A minibinder for a putative pre-16S rRNA nuclease

The surface that the binder covered on this target, a putative pre-16S rRNA nuclease from Myxococcota, was mostly helical. Small and branched hydrophobic side chains lay among lysines, arginines and acidic residues, with a short loop to one side. The binder, 69 residues long, reached it mainly through its first and third helices.

Target sequence: MRALGLDVGSKTIGVAITDEAEIAAHPLTVLARTGMVGDSAAIAALTTEYGITAIVIGMPFELSGKVGHRARRVLELMTALRSVIGDRVTWHEQDERFTTAEAQRVLIAADVSRAKRKRVIDQQAAALILQTWLDGWKRSQAAAAVNGQKPE

Starting binder sequence: NEGNFSPDMILQVALLLMPELSKVFSAEELREMYREMYRLRREGAARAQIELLKKMMRELDERERRAAQ

Modelled complex:
């Protein structure tokens, strides 16, 4: 399994990738947005180049959990991506409210300064999104192995 | 999850801190630190990973302070 993580912004899309051993997420690239068609083509090209089988999209829900304007725009891009890439990959949404919280707890536990914590979280969002998803996916795989079944 | 950190998330956070560490540590020093972090991750030793990361960050802060003088 090889996965991409996407942090969809207004001007850029942050892209992260899992390593081949499925241990950690790494930053891959930052795409400048060119519109729905161009964005979809660029991401489709990455899926082919790296043999991607799963796409994880960060969902910027409001703190209340409500689907706001930003989450709706991300869902629109996701619809366009799915129309181009289809079922060649599995599609996943990762709630961004939790990616920051887990990484923040680690940074605080390690006594990382507030300024450094902010830089890590602000500049590495795609990798954090993908890592949070990857940890959850691994837990579900471990549970399935105990029961002799795949979780999906 | 009180003190129940994912070894993989701790490693990920350490990797994301590498740009900060690279400002004051040599490539050889980074290689040694990250080799140990990977080893502890393989052992599932999350508490030891956190302690190693704290040590790395204390040394980073100390070296930054010396460089500012």
């Amino acid at each position: 399994m090889r996965a991409l993580g996407l942090d969809v912004g207004s001007k850029t899309i942050g892209v992260a990738i899992t390593d081949e051993a499925e241990i950690a997420a790494h930053p891959l690239t930052v795409l400048a947005r060119t519109g729905m068609v161009g964005d979809s083509a660029a991401i489709a090209a990455l899926t082919t180049e790296y043999g991607i089988t799963a796409i994880v999209i960060g969902m910027p829900f409001e703190l209340s959990g409500k689907v706001g304007h930003r989450a709706r725009r991300v869902l629109e891009l996701m619809t366009a991506l799915r129309s181009v890439i289809g079922d060649r990959v599995t599609w996943h949404e990762q709630d961004e409210r939790f990616t920051t919280a887990e990484a923040q707890r680690v940074l605080i536990a390690a006594d990382v300064s507030r300024a450094k914590r902010k830089r890590v979280i602000d500049q590495q969002a795609a990798a954090l999104i993908l890592q949070t998803w990857l940890d959850g996916w691994k837990r579900s795989q471990a549970a399935a192995a105990v029961n002799g079944q795949k979780p999906e | 999850n009180e003190g129940n950190f994912s070894p993989d998330m701790i490693l990920q956070v350490a990797l994301l801190l590498m740009p900060e560490l690279s400002k004051v540590f040599s490539a050889e020093e980074l290689r040694e630190m990250y080799r140990e972090m990977y080893r502890l991750r393989r052992e599932g030793a999350a508490r030891a990973q956190i302690e190693l990361l704290k040590k790395m960050m204390r040394e980073l802060d100390e070296r930054e302070r010396r460089a500012a003088q």

All structures and changes in binding described here were computed, and none was measured. Each candidate was made from the running best and compared with it. Mutations are always in the binder, and residues belong to the binder unless marked as the target's.

The first candidate was Asn1Ala/Ser6Ala/Ile10Thr. In the opening loop, Asn1 had made a backbone hydrogen bond to target Arg105 and Ser6 a hydrogen bond to target Asp135, while Ile10 in helix 1 lay against target Val106. The predicted effect was neutral, and the starting design remained the running best. Both bonds disappeared and Thr10 only grazed the valine, so these contacts seemed dispensable, though new ones from Ile50 and Lys54 may have compensated.

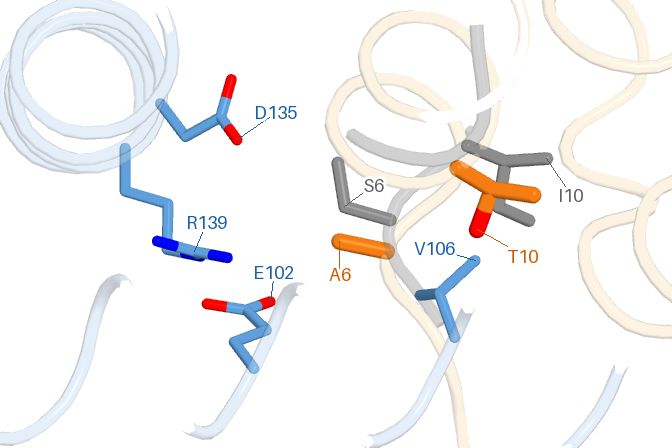
Ser6Ala and Ile10Thr near target Glu102, Val106 and Asp135, with old side chains gray, new ones orange and target residues blue. In every panel, a dashed line is a polar contact in that particular model; the description keeps to bonds found in a majority of the models.

Next came Leu16Ile/Ile50Gln/Leu53Tyr. Leu16 had rested on target Val120, Gln124 and Leu128, and in helix 3 Ile50 and Leu53 covered target Ala109 and Ala110, respectively. The predicted effect was strongly negative. The binder could not be placed reliably, leaving no contacts to interpret, although alanines plausibly make poor partners for polar or bulky replacements.

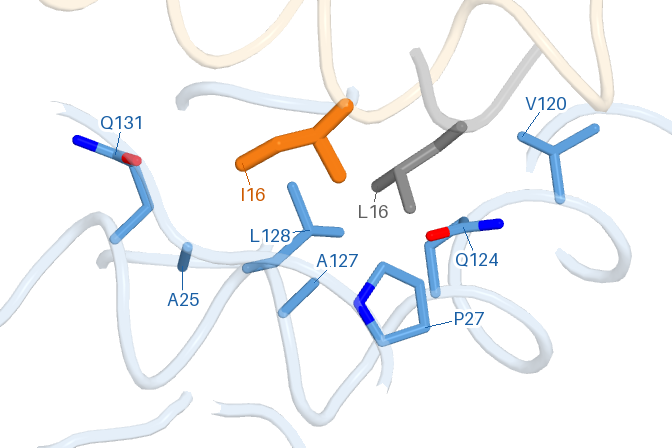
Leu16Ile beside target Val120, Gln124 and Leu128.

In Phe5His/Ser6Asp/Met18Glu, Phe5 had lain across target Arg105, Val106 and Ala109, Ser6 had bonded to target Asp135, and Met18 had no lasting partner. The predicted effect was negligible. His5 kept the same neighbors, perhaps because it too is a flat ring, while Asp6 lost the bond and Glu18 stayed clear of the target.

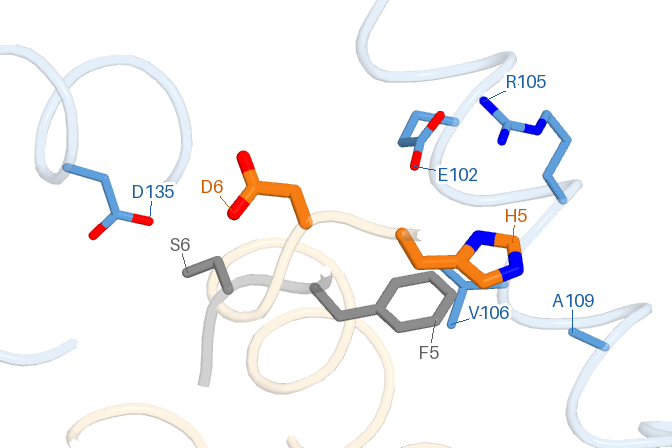
Phe5His and Ser6Asp with target Glu102, Arg105, Val106, Ala109 and Asp135.

Leu17Tyr/Met57Arg replaced a leucine touching target Leu107, Val112 and Val120 and a methionine touching target Val112 and Lys116. Here the predicted effect was negative. Tyr17 lost target Leu107, and Arg57 hydrogen-bonded to the backbone of target Ala110 and Asp111. Those bonds apparently did not repay the disturbance of a hydrophobic patch.

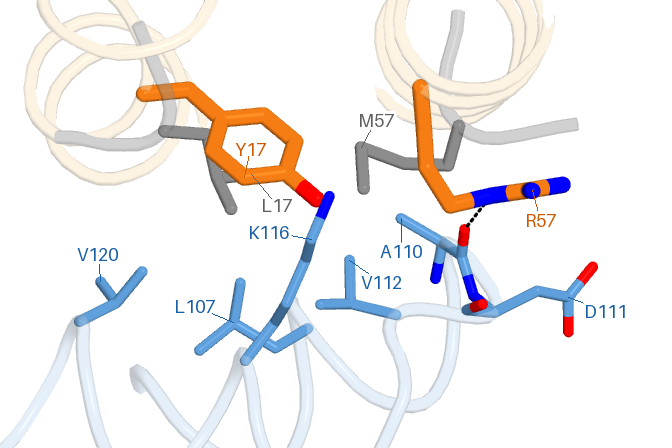
Leu17Tyr and Met57Arg around target Leu107, Ala110, Asp111, Val112 and Val120.

Met9His/Gln12Trp altered helix 1, where Met9 had met target Glu102, Ala103 and Gln131, and Gln12 had touched target Gln131 and bonded to the backbone of target Ala25. The predicted effect was neutral. His9 hydrogen-bonded to target Asp135 and Trp12 reached target Leu128, possibly offsetting losses that included Asp8's salt bridge to target Lys138.

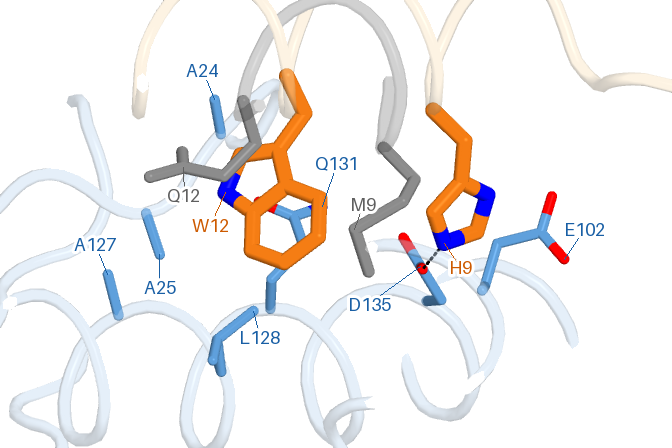
Met9His and Gln12Trp near target Ala25, Glu102, Leu128, Gln131 and Asp135.

Glu20Asp/Met57Phe/Glu64Arg changed the methionine beside target Val112 and the glutamates that formed salt bridges with target Arg119 and Lys116, respectively. A negative effect was predicted. Phe57 found target Leu107, but Asp20 and Arg64 had no stable partners. Shortening one acid and reversing the other's charge probably suited this basic patch poorly.

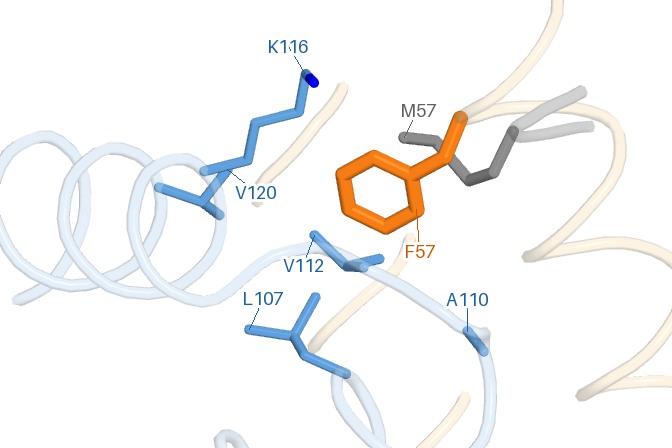
Met57Phe among target Leu107, Val112 and Lys116.

Before Leu17Met/Leu60Val, Leu17 had sat among target Leu107, Val112 and Val120, and Leu60 against target Lys116. The predicted effect amounted to no real change. Met17 held target Leu107 and Val120, while Val60 merely brushed the lysine. A flexible hydrophobic chain seemed an adequate substitute at position 17.

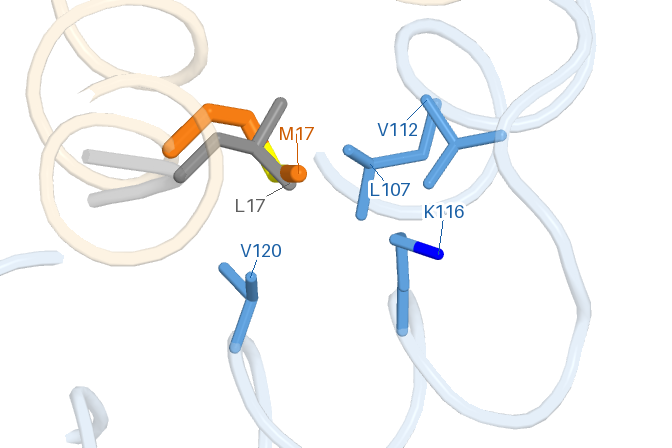
Leu17Met with target Leu107, Val112 and Val120.

Lys54Phe/Asp61Glu involved a lysine lying over target Ala109 and Ala110 and an aspartate paired with target Lys116. Its predicted effect was also neutral. Phe54 lay against target Ala110 and Asp111, and Glu61 preserved the salt bridge, so the swaps seemed to leave the essentials intact.

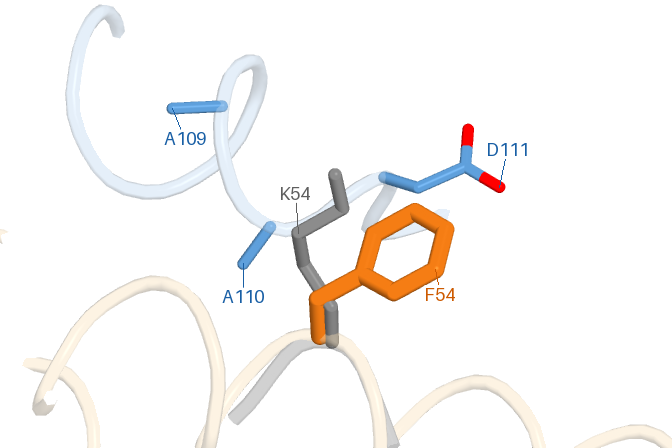
Lys54Phe beside target Ala109, Ala110 and Asp111.

Gln12Tyr/Leu16Gln/Leu60Asp followed. Gln12 had contacted target Ala25 and Gln131, Leu16 target Val120, Gln124 and Leu128, and Leu60 target Lys116. Overall the predicted effect was neutral. Gln16 retained only target Val120, but Tyr12 covered target Ala127 and Leu128, and Asp60 formed a salt bridge with the lysine. Gains and losses may have cancelled.

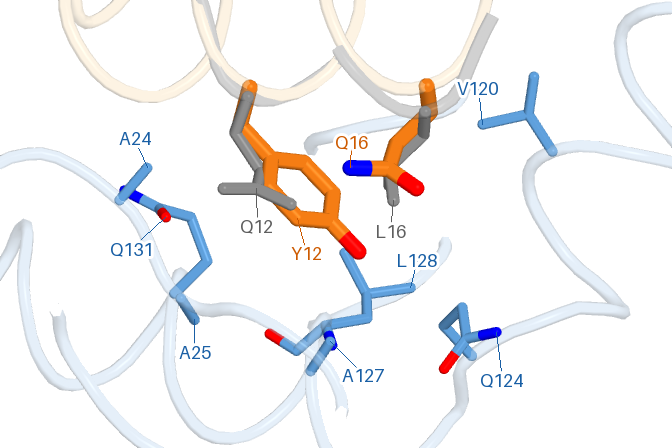
Gln12Tyr and Leu16Gln near target Val120, Ala127, Leu128 and Gln131.

Gln12Ile/Leu16Met/Ile50Met changed the same glutamine and the leucine on target Leu128, along with the isoleucine over target Ala109. The predicted effect was positive, and this candidate became the running best. Ile12 kept target Gln131, Met16 added target Ile121, and Met50 spread across target Val106, Ala109 and Ala110. Asp8 exchanged target Lys138 for Arg139. Wider hydrophobic coverage was a likely cause, though no single mutation could be credited.

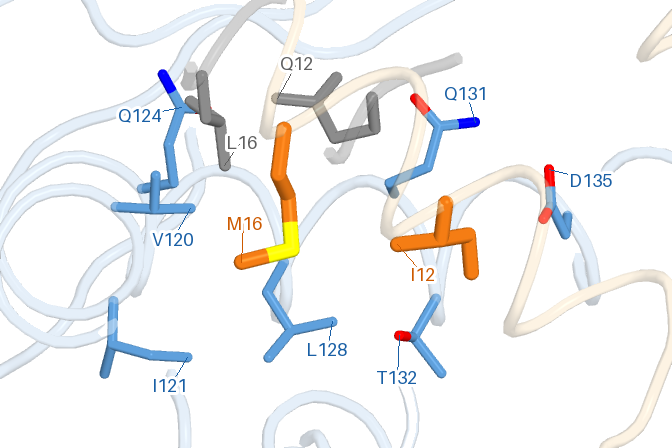
Gln12Ile and Leu16Met with target Val120, Ile121, Gln124, Leu128 and Gln131.

On that background, Met9Asn/Ile12Arg/Met16Gln replaced residues touching target Glu102 and Ala103, target Gln131, and the target's Val120 to Leu128 stretch, respectively. The predicted effect was large and negative. Arg12 gained a salt bridge to target Asp135, but Asn9 lost target Ala103 and Gln16 lost target Val120 and Ile121. Since Gln16 had been tolerated earlier, making so much of this face polar at once was the likelier problem.

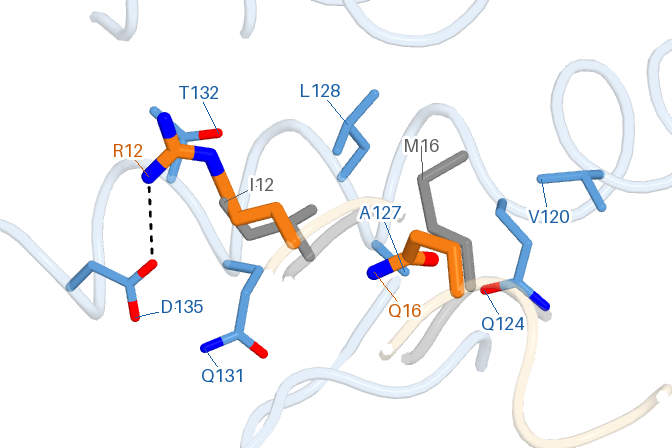
Ile12Arg and Met16Gln near target Val120, Gln124, Leu128 and Asp135.

Phe5Leu/Leu53Arg changed the ring over target Arg105, Val106 and Ala109 and the leucine on target Ala110. A strongly negative effect was predicted, and no dependable binding arrangement emerged. This had also happened when Leu53 became tyrosine, which cast suspicion on position 53 without isolating it.

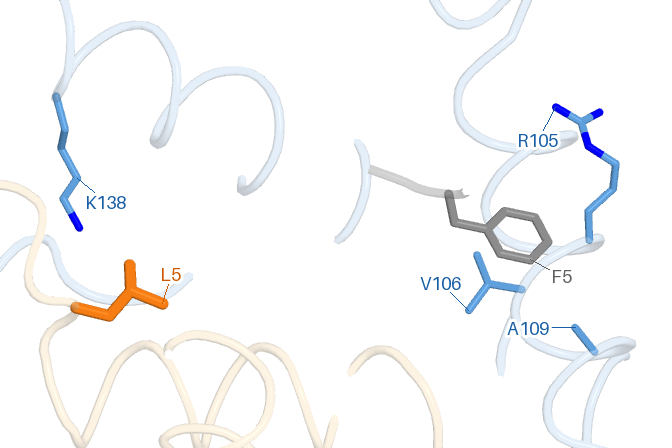
Phe5Leu, laid onto the earlier design's pose, near target Arg105, Val106 and Ala109.

For Lys54Glu/Asp61Glu, the lysine had rested on target Ala110, and the aspartate by now only skimmed target Lys116. The predicted effect was negative. Glu54 kept the alanine, and Glu61 lay at the fringe of target Asp111. Extra negative charge near that aspartate may have been unfavorable.

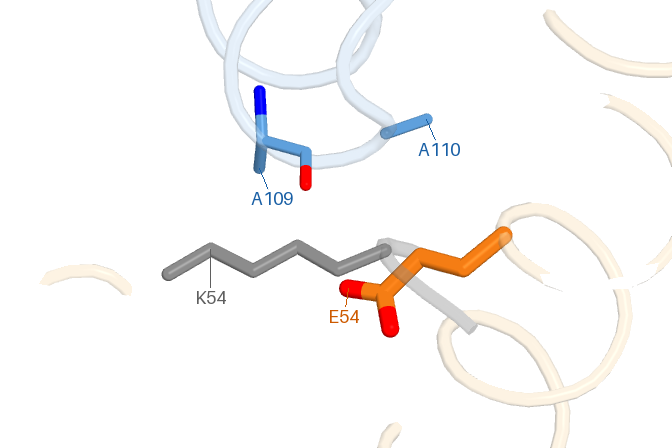
Lys54Glu beside target Ala109 and Ala110.

Ile10Pro/Ala67Leu altered an isoleucine that now hardly reached target Val106 and a helix 3 alanine away from the interface. The predicted effect proved positive, making this the running best. Neither new residue gained a contact, so the cause was unclear. Proline early in helix 1 may have repositioned its neighbors: Asn4 gained a backbone hydrogen bond to target Arg105, Met9 reached target Val106, and Phe5 shifted toward target Glu102.

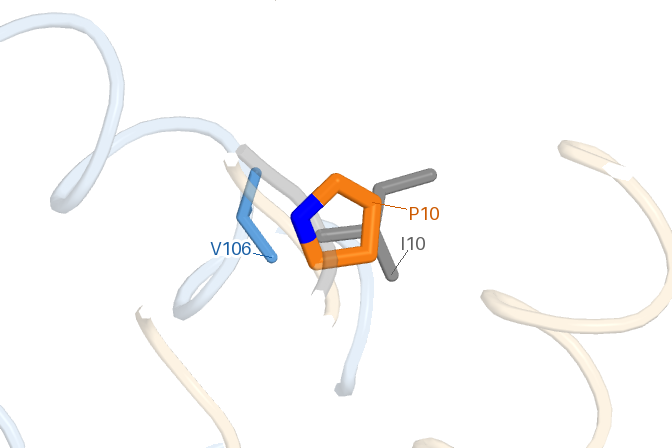
Ile10Pro next to target Val106.

Glu20Gln/Lys54Tyr replaced the glutamate then bridging target Lys116 and Arg119 and the lysine on target Ala110. The predicted effect was sharply negative. Tyr54 touched target Ala110 and Asp111, as the tolerated Phe54 had, whereas uncharged Gln20 lost its salt bridges and was the likelier cause. Arg41 also lost its pairing with target Asp135.

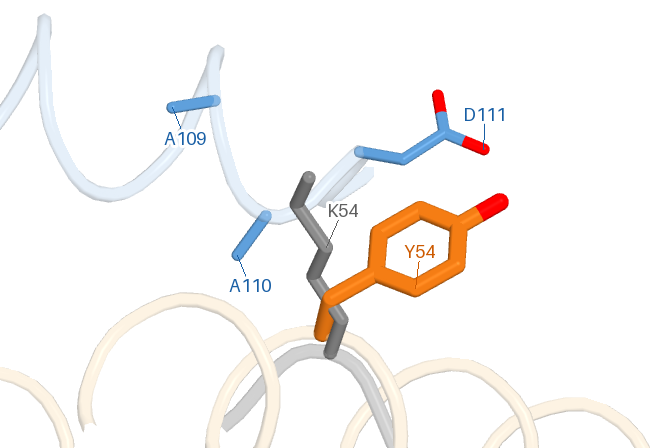
Lys54Tyr with target Ala109, Ala110 and Asp111.

In Pro10Trp/Leu15Val/Arg41Ser, Pro10 had grazed target Val106, Leu15 had touched target Ala24 and Gln131, and Arg41 in helix 2 had paired with target Asp135. The predicted effect was negative by a wide margin. Trp10 settled against the valine, but Val15 and Ser41 lost their partners, presumably being too short to reach.

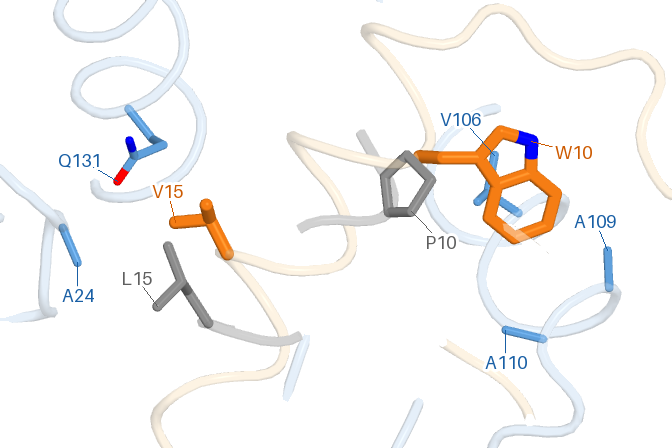
Pro10Trp and Leu15Val near target Ala24, Val106 and Gln131.

Ser6Asn/Leu60Met changed a serine just within reach of target Glu102 and the leucine on target Lys116. The predicted effect was strongly negative. Met60 kept the lysine, and Asn6 made only glancing contacts. Asn4 and Phe5 lost their hold on the target, suggesting a displaced opening loop, though the new side chains explained little directly.

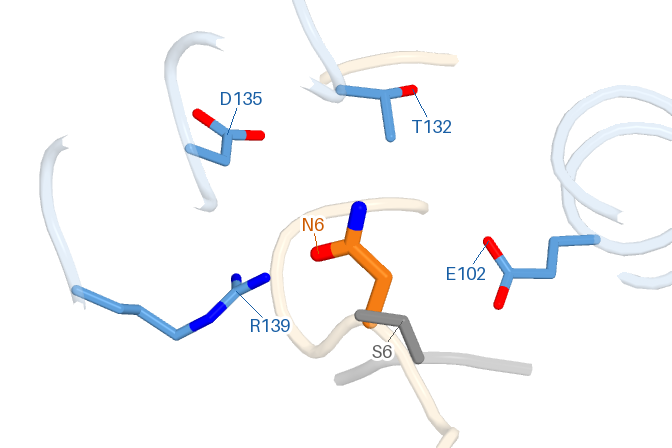
Ser6Asn among target Glu102, Thr132, Asp135 and Arg139.

Asp8Ala/Tyr38Leu/Leu60Ile replaced the aspartate paired with target Arg139, the helix 2 tyrosine on target Ile23, and the leucine on target Lys116. A large negative effect was predicted. The salt bridge vanished, Leu38 fell out of contact, and Ile60 scarcely met the lysine. Valine had been tolerated at position 60, so the other losses perhaps mattered more.

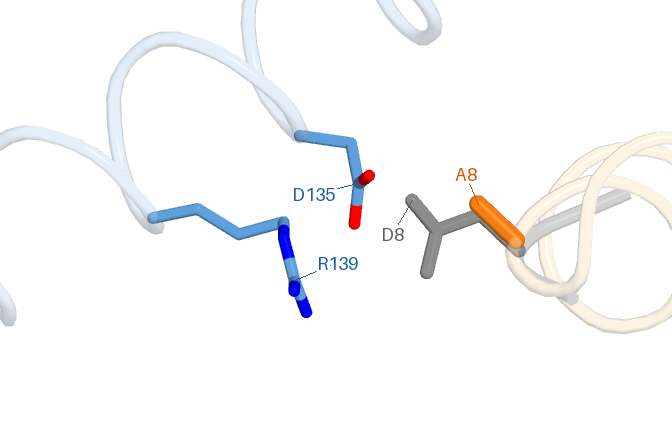
Asp8Ala near target Asp135 and Arg139.

Phe5His/Lys54Arg changed the ring now resting on target Glu102 and Val106 and the lysine on target Ala110. The predicted effect was negative. Arg54 added a hydrogen bond to the backbone of target Ala109, but His5 lost the valine. Histidine had kept that contact in the starting design, so its suitability may have depended on the loop's position.

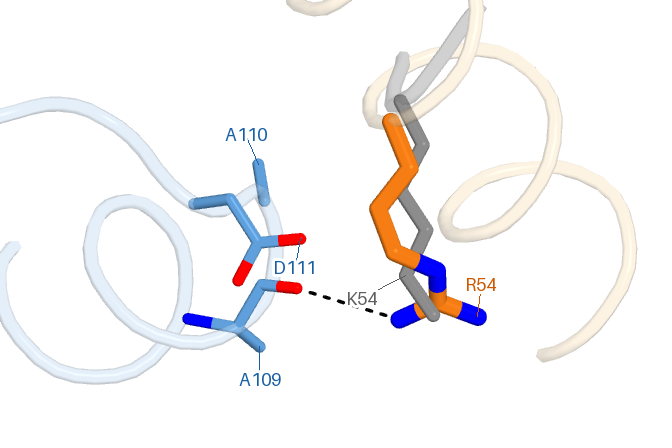
Lys54Arg beside target Ala109, Ala110 and Asp111.

The overall best therefore carried Ile10Pro/Gln12Ile/Leu16Met/Ile50Met/Ala67Leu. Its interface was modelled with confidence, and the predicted effect relative to the start was large and positive.

Final binder sequence: NEGNFSPDMPLIVALMLMPELSKVFSAEELREMYREMYRLRREGAARAQMELLKKMMRELDERERRLAQ

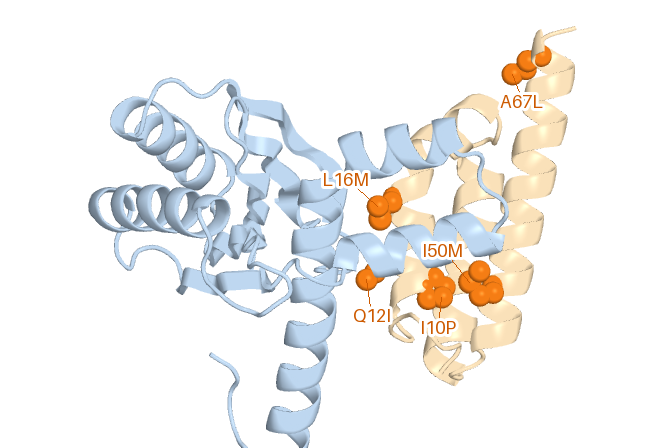
The whole final complex, with the target pale blue, the binder pale orange and side chains that differ from the start as orange spheres.

The predictions favored a hydrophobic center. Met9, Ile12, Val13, Leu15, Met16 and Leu17 covered the target face that includes Ala103, Val106, Leu107, Val120, Leu128 and Gln131. Met50, Leu53 and Met57 covered target Ala109, Ala110 and Val112, while Phe5 met target Val106 and Tyr38 met target Ile23. Around this center they favored complementary charges: Glu20 and Glu64 at the target's Lys116 and Arg119 patch, Asp8 at target Arg139, and Arg41 at target Asp135. Proline at position 10 belonged to the best design despite making little contact.

The predictions disfavored candidates that made several helix 1 positions polar together, put tyrosine or arginine at position 53, shortened or neutralized Glu20, or trimmed the side chains reaching the edges of the site. Because mutations always came in groups, these preferences remained inferences, but an added hydrogen bond or salt bridge was repeatedly not enough to improve predicted binding when hydrophobic contact was lost.